Side-chain substitutions in a minibinder against a HicB-like antitoxin

Our target is the HicB-like antitoxin of toxin-antitoxin system domain-containing protein from Peptostreptococcus anaerobius.

Target sequence: MNNKRVLEYPVILKSENRWIIIDIPDLNCTTQAENIGEVIQMASDCIELMLMDMYEDEEDYPKPSKIEMLDYDIEKEIPVLVKINLNKVERATHKTRGER

Starting binder: NIDEENMTPAERELWKKIREYMAKIKVARKEYKEVEKKLKENAAGENKEELEKEFEKVRKELLKYLKQYSDLINDFAAQ

The two are predicted to dock like this:
């Protein structure tokens, strides 16, 4: 029905050994990817799981930080906006609850 | 420092564009921080209105590059 509900969470990328570490400040979580092509999926998976938990508990989603105002080391770290479809998050939660 | 040696050709091309955007973002972020400092130091000064216009300009430019760059990465991932 409402397919236009999107939040954009900033994430911060940092190289450590062979991994790209993905820090998600608004959700206080961290994940990782093996390469740049996997960053969005890995970040989205982590964010979506956190938001599903909040939705299940009837908690408000955190307001995304403004990416231009984030505190990061521009010499070593790379900020990225990750788009999250809230309909997908909430549909996945309802499917889990509805299947008895 | 992200390692390019184990990337596909498409990933290497993406990384080249990322680095170009990061160079622009670095410059724009420095300007943003400098104007922000001037604005804080002159919060009640005669030049406040002019500094506020300059701040909005540099903020919009920084945000523009950050959005274009993020779209590039998101579009790559969607393929």
């Amino acid at each position: 029905m409402n397919n236009k509900r999107v939040l954009e969470y900033p994430v911060i990328l940092k190289s450590e050994n062979r991994w790209i570490i993905i820090d998600i400040p608004d959700l206080n979580c961290t994940t990782q990817a093996e390469n740049i092509g996997e960053v969005i999926q890995m970040a989205s998976d982590c964010i979506e799981l956190m938001l599903m938990d909040m939705y299940e508990d009837e908690e408000d989603y955190p307001k995304p930080s403004k990416i231009e105002m984030l505190d990061y080391d521009i010499e070593k770290e790379i900020p990225v906006l990750v788009k999250i479809n809230l309909n997908k998050v909430e549909r996945a939660t309802h499917k889990t609850r509805g299947e008895r | 420092n992200i390692d390019e040696e184990n990337m596909t050709p498409a990933e290497r091309e993406l990384w080249k564009k990322i680095r170009e955007y990061m160079a622009k973002i670095k410059v724009a972020r420095k300007e943003y921080k400098e104007v922000e400092k001037k604005l804080k130091e002159n919060a009640a000064g005669e030049n406040k209105e002019e500094l506020e216009k300059e701040f909005e300009k540099v903020r919009k430019e920084l945000l523009k590059y950050l959005k274009q760059y993020s779209d590039l990465i998101n579009d790559f991932a969607a393929q």

Every structure and binding outcome here is a prediction, with no measurement behind it.

We begin with N1S, in the binder's opening loop, where the backbone of Asn1 hydrogen-bonds to the target's Ser15. Relative to the starting design, our parent sequence, the substitution does not alter the predicted association. Ser1 makes no steady contact, and binder Met22 loses target Pro79. A bond at a loose chain end probably contributes little. The parent stays, as it will whenever a mutant ties or falls behind.

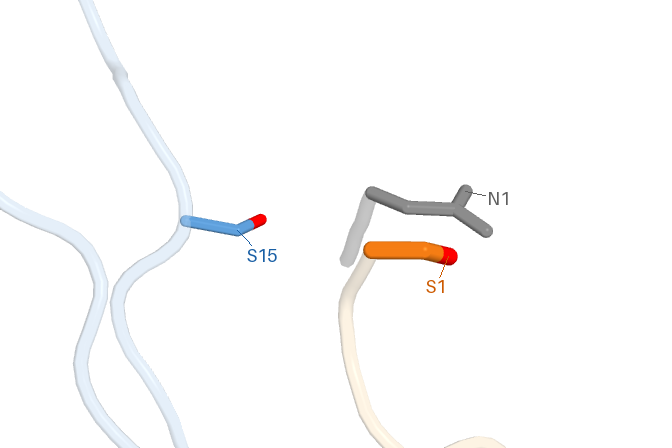
N1S is shown with target Ser15, with the old side chain in gray, the new one in orange and target residues in blue. The close-ups each come from a single predicted structure, whose polar contacts are dashed; a bond that most other predictions lack is treated as absent in the text.

Next is D71E, in the binder's second helix, where Asp71 forms a salt bridge with target Lys83. This mutant is predicted to bind about as tightly as the parent sequence. Glu71 keeps the charge but finds no lasting partner. Exposed salt bridges compete with water, which may be why this one seems dispensable.

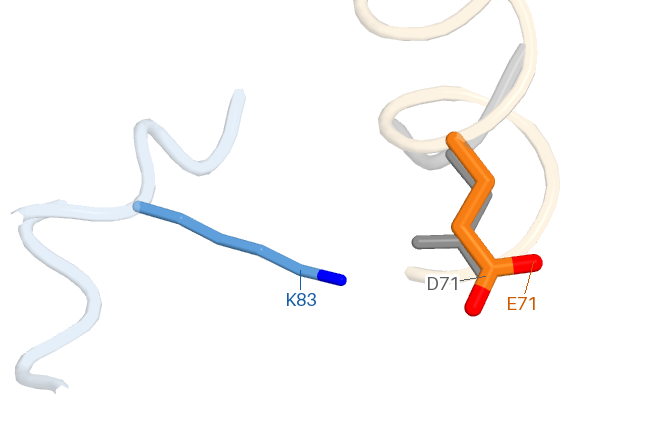
D71E is shown with target Lys83.

Back in the opening loop, I2L replaces an isoleucine resting on the target's Ser15 and Ile20. When we assess it, the modelled binder performs like its parent. Leu2 keeps only Ile20. Elsewhere, binder Leu63 gains target Glu68, while binder Trp15 and Met22 lose target Ile78 and Pro79, respectively. The branching of this loop residue seems to matter little.

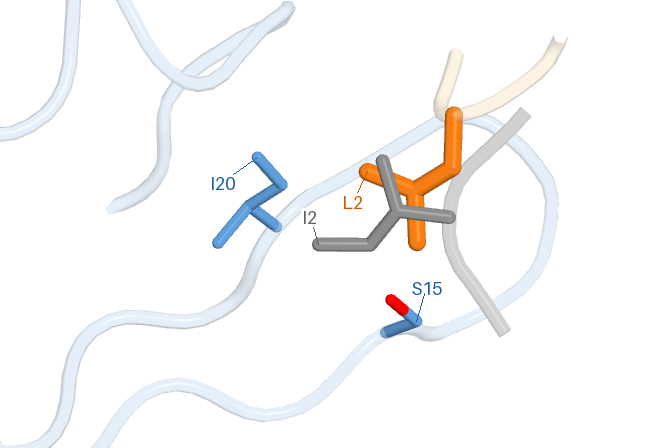
I2L is shown with target Ser15 and Ile20, with the old binder laid onto the new pose.

Now take F76L, near the end of the second helix, where Phe76 lies against target Gly37. This substitution helps predicted binding, and the mutant becomes the parent sequence. Leu76 packs against target Ile36, as does binder Ile73, and binder Leu63 reaches target Glu68. In exchange, the binder's Leu14 and Ile18 leave Ile36, and its Trp15 leaves target Ile78. Perhaps the smaller, more flexible leucine lets the second helix settle against this hydrophobic patch better than a rigid ring does.

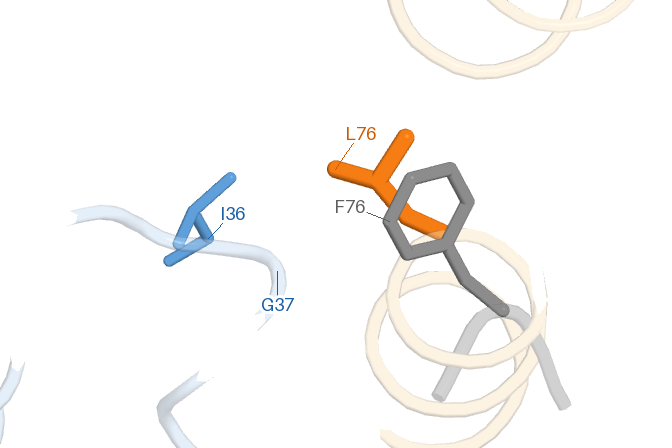
F76L is shown with target Ile36 and Gly37.

In the first helix, Y32L replaces a tyrosine that only grazes the target's Glu68 and Met69. The mutant's predicted affinity decreases, so we keep the tyrosine. Leu32 just brushes Glu68, while binder Phe55 and Arg59 pick up Met69 and binder Asn1 hydrogen-bonds to target Ser15. These contacts do not readily explain the drop.

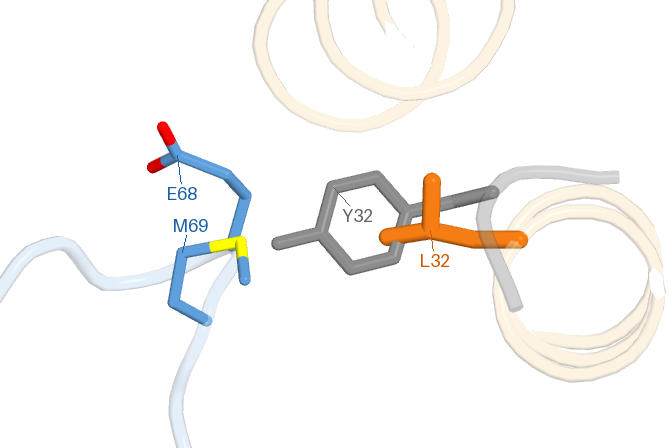
Y32L is shown with target Glu68 and Met69.

Earlier in that helix, W15F changes a tryptophan that sits on target Ile36. In predicted binding, this mutant outperforms the parent sequence, so we carry it forward together with F76L. Phe15 still sits on Ile36, and binder Leu76 now reaches target Gly37 as well. The smaller ring may preserve the hydrophobic contact while leaving the neighboring helix more room to fit.

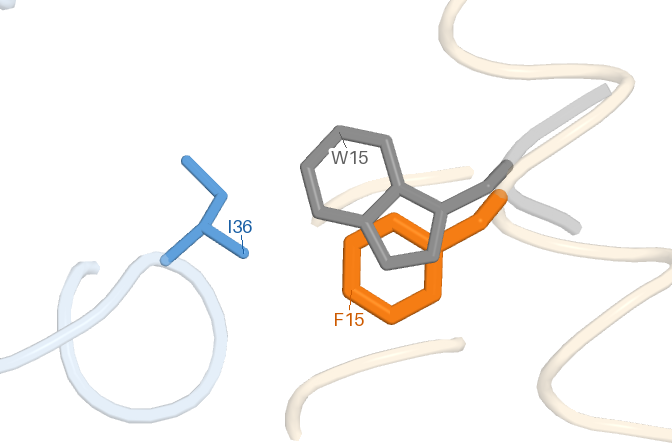
W15F is shown with target Ile36.

With K67R we return to the second helix, where Lys67 makes only glancing contact with target Leu81. Relative to the parent sequence, the computed association is unchanged. Yet Arg67 packs against Leu81 and forms a salt bridge with target Glu8. The cost of ordering a long side chain and stripping its water may cancel what those contacts offer.

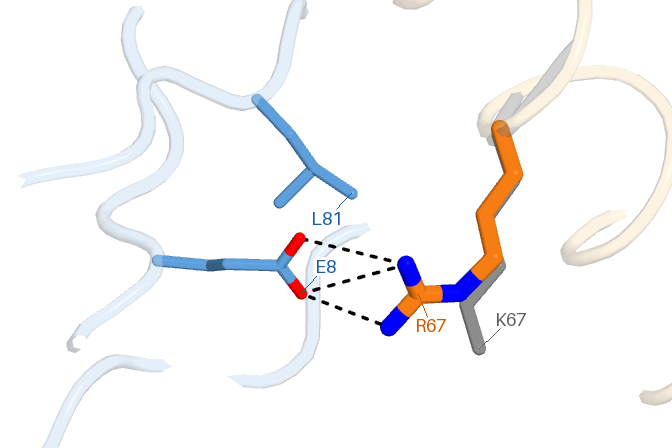
K67R is shown with target Glu8 and Leu81.

We now try Y32L on the parent that carries Phe15, with Tyr32 still skimming target Glu68 and Met69. This time the mutant is expected to bind about as tightly as the parent. Leu32 skims the same residues. Binder Arg29 gains a hydrogen bond to the backbone of target Leu70 and a salt bridge with target Asp71, and binder Lys30 pairs with target Glu75. These might compensate for losing the ring, though the difference from the earlier result could also reflect variability in the predictions. Tyr32 stays.

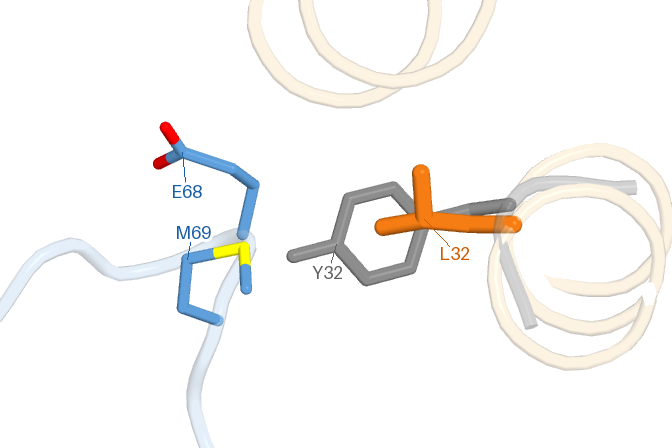
Y32L, in the Phe15 background, is shown with target Glu68 and Met69.

We also revisit I2L, with Ile2 now leaning on target Asn35. On assessment, the modelled binder performs like the parent sequence. Leu2 has no steady contact at all. A residue that changes partners between designs, and can lose them without penalty, is unlikely to be an anchor.

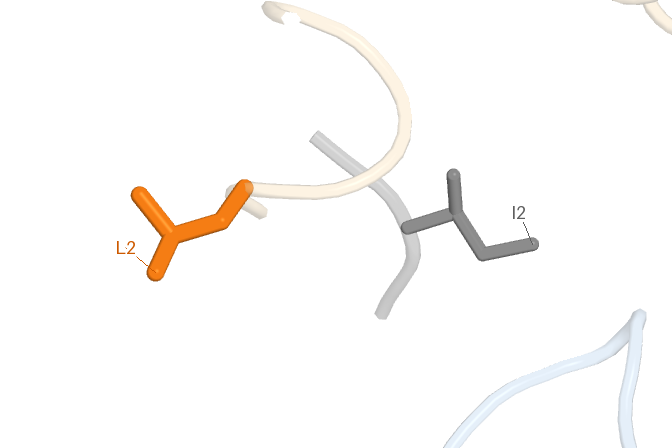
I2L is shown with the old binder laid onto the new pose and no target residue close enough to draw.

Consider N74G, which removes a second-helix side chain that packs against target Ile40. The substitution neither helps nor hurts predicted binding. Gly74 is left barely in reach of Ile40. The binder's Ile73 and Ala77 also cover that residue, which may make the asparagine redundant. Glycine generally destabilizes helices, however, so a tie gives us little reason to want it.

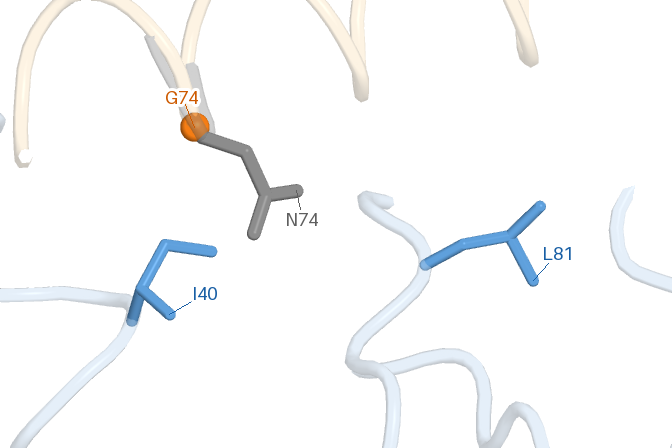
N74G is shown with target Ile40 and Leu81.

Further back along this helix, L63M replaces a leucine lying against target Glu68. The mutant's computed affinity decreases, and we keep Leu63. Met63 lies against the same glutamate, so the contacts alone do not explain the loss. One possibility is that branched leucine fits the nonpolar stem of Glu68 at a lower cost in flexibility than methionine does.

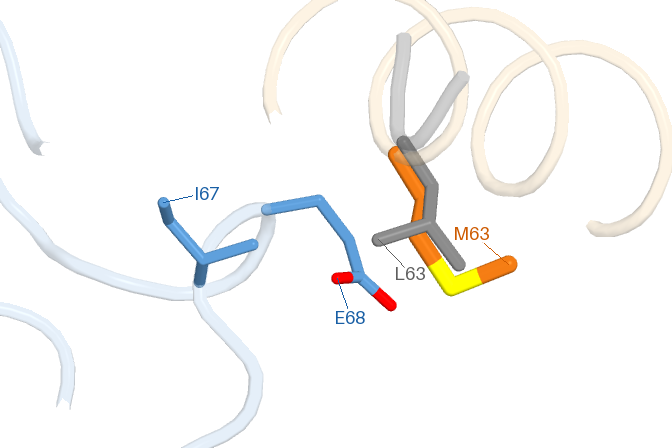
L63M is shown with target Ile67 and Glu68.

One helical turn along, L66V changes a leucine nestled against the target's Ile67, Glu68 and Pro79. In predicted binding, this mutant falls far below the parent sequence. Val66 keeps Ile67 and Pro79 and touches target Leu81, but loses Glu68. Binder Tyr32 picks up that glutamate, and binder Lys67 pairs with target Glu8, without making up the deficit. Valine is shorter and less comfortable in a helix, so it probably cannot fill this site as leucine does.

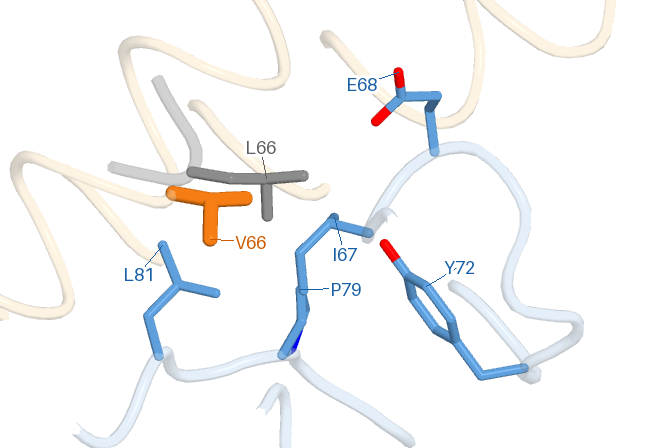
L66V is shown with target Ile67, Glu68, Tyr72, Pro79 and Leu81.

Y32W puts a larger ring in place of the first-helix tyrosine that brushes target Glu68 and Met69. Relative to the parent sequence, it weakens the predicted association. Trp32 packs properly against both residues, so more contact is not necessarily better. Its bulk may disturb the fit nearby, but since leucine brought no gain either, size alone is an unlikely explanation for this position. We keep the tyrosine.

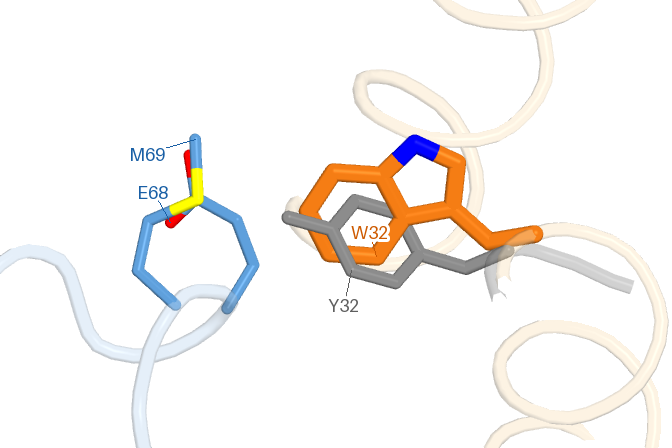
Y32W is shown with target Glu68 and Met69.

Next comes Y69H, in the second helix, where Tyr69 rests on target Ile78. The mutant is predicted to bind about as tightly as its parent. His69 only lightly touches the target's Ile78, Pro79 and Val80. Binder Arg29 gains a hydrogen bond to the backbone of target Leu70, while binder Leu76 loses target Gly37. Close packing by this ring appears not to be essential.

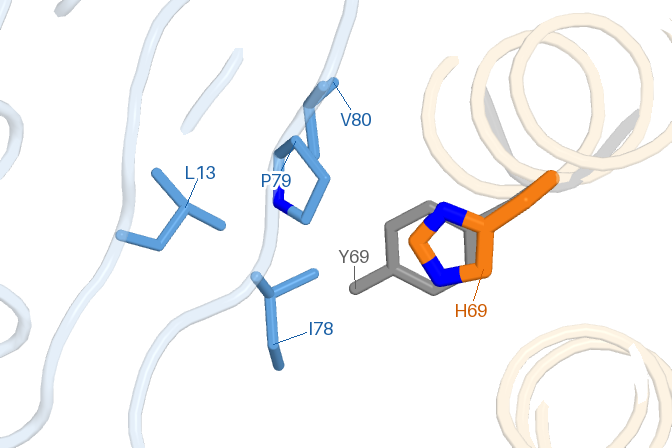
Y69H is shown with target Leu13, Ile78, Pro79 and Val80.

L66E brings a charge to the place where binder Leu66 meets target Ile67, Glu68 and Pro79. The modelled binder underperforms the parent sequence by a wide margin. Glu66 keeps Pro79 and hydrogen-bonds to target Tyr72, but gives up Ile67 and Glu68. The first helix changes its contacts too: its Lys26 loses target Ile74 and Glu75, its Tyr32 gains Ile74, and its Arg29 trades the backbone of Tyr72 for those of target Ile74 and Glu77. A carboxylate is probably costly in a hydrophobic site beside another glutamate. Together with the valine result, this suggests the site needs both leucine's reach and its nonpolar character.

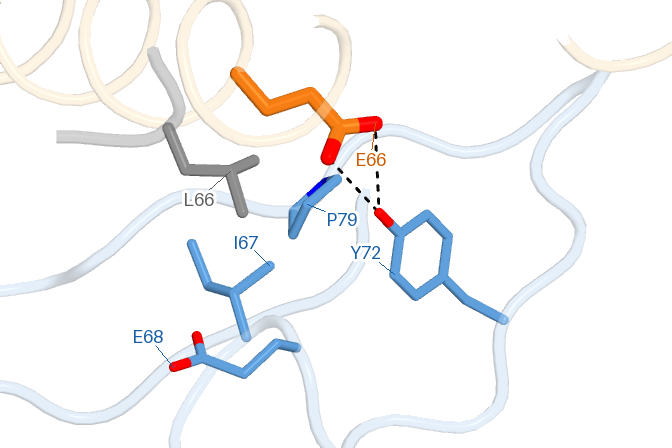
L66E is shown with target Ile67, Glu68, Tyr72 and Pro79.

N6K alters a residue in the binder's opening loop that has no steady contact with the target. It neither helps nor hurts computed binding. Lys6 finds no partner either, so the added charge presumably just sits in solvent.

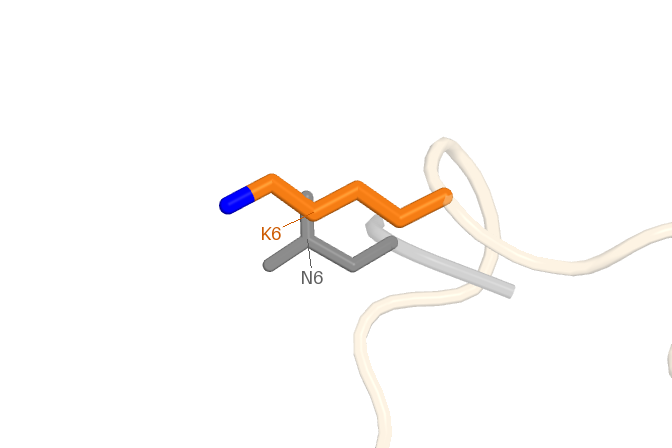
N6K is shown with no target residue close enough to draw.

F15Y adds a hydroxyl to the first-helix ring that rests on target Ile36. The mutant's predicted affinity is maintained, and Phe15 stays. Tyr15 rests on Ile36 as well. It seems that either single ring suits this spot better than tryptophan, and that the hydroxyl is simply tolerated.

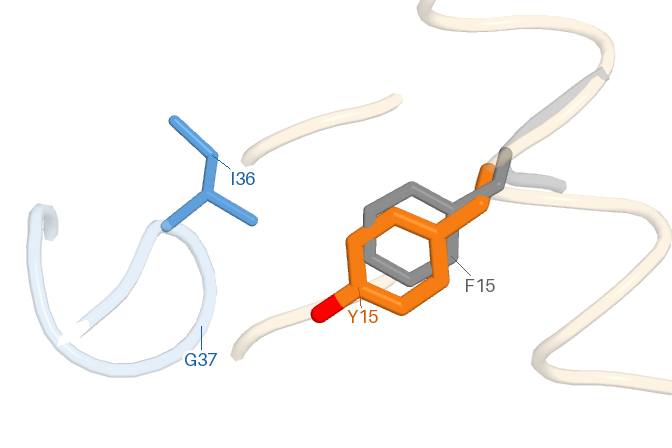
F15Y is shown with target Ile36 and Gly37.

The best design overall therefore carries F76L and W15F. It is predicted to bind far better than the starting design, and its modelled interface is a confident one.

Final binder: NIDEENMTPAERELFKKIREYMAKIKVARKEYKEVEKKLKENAAGENKEELEKEFEKVRKELLKYLKQYSDLINDLAAQ

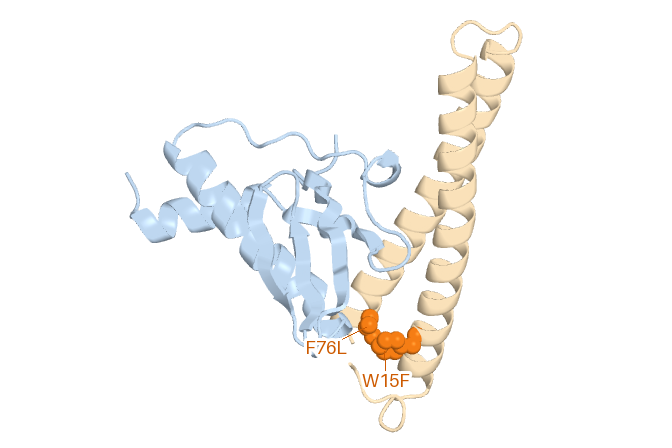
The final complex is shown with the target in pale blue, the binder in pale orange and the side chains that differ from the start as orange spheres.

So what does this target want? Around its Ile36, Gly37 and Ile40, the predictions favor hydrophobic side chains of moderate size: phenylalanine or tyrosine rather than tryptophan at binder position 15, and leucine rather than phenylalanine at 76, alongside binder Ile73 and Ala77. Against the target's Ile67, Glu68 and Pro79, they favor leucine at binder position 66, the most sensitive site tested, with another leucine at 63 lying on Glu68.

The model also has binder Lys26 and Arg59 pairing with target Glu75 and Glu68, and binder Arg29 and Ser70 hydrogen-bonding to the backbone of target Tyr72 and Leu81. Binder Met22 and Tyr69 cover target Ile78, and binder Leu62 adds packing on Glu68. Of these, only Tyr69 was varied, so the importance of the rest is inferred from structure.

The predictions argue against valine or glutamate at binder position 66, methionine at 63, and replacing Tyr32 with tryptophan or, less consistently, leucine. They are indifferent to the substitutions tried in the opening loop and at 67, 69, 71 and 74. What they favor most is a well-fitted hydrophobic face, since simply adding bulk or a salt bridge brings no predicted gain.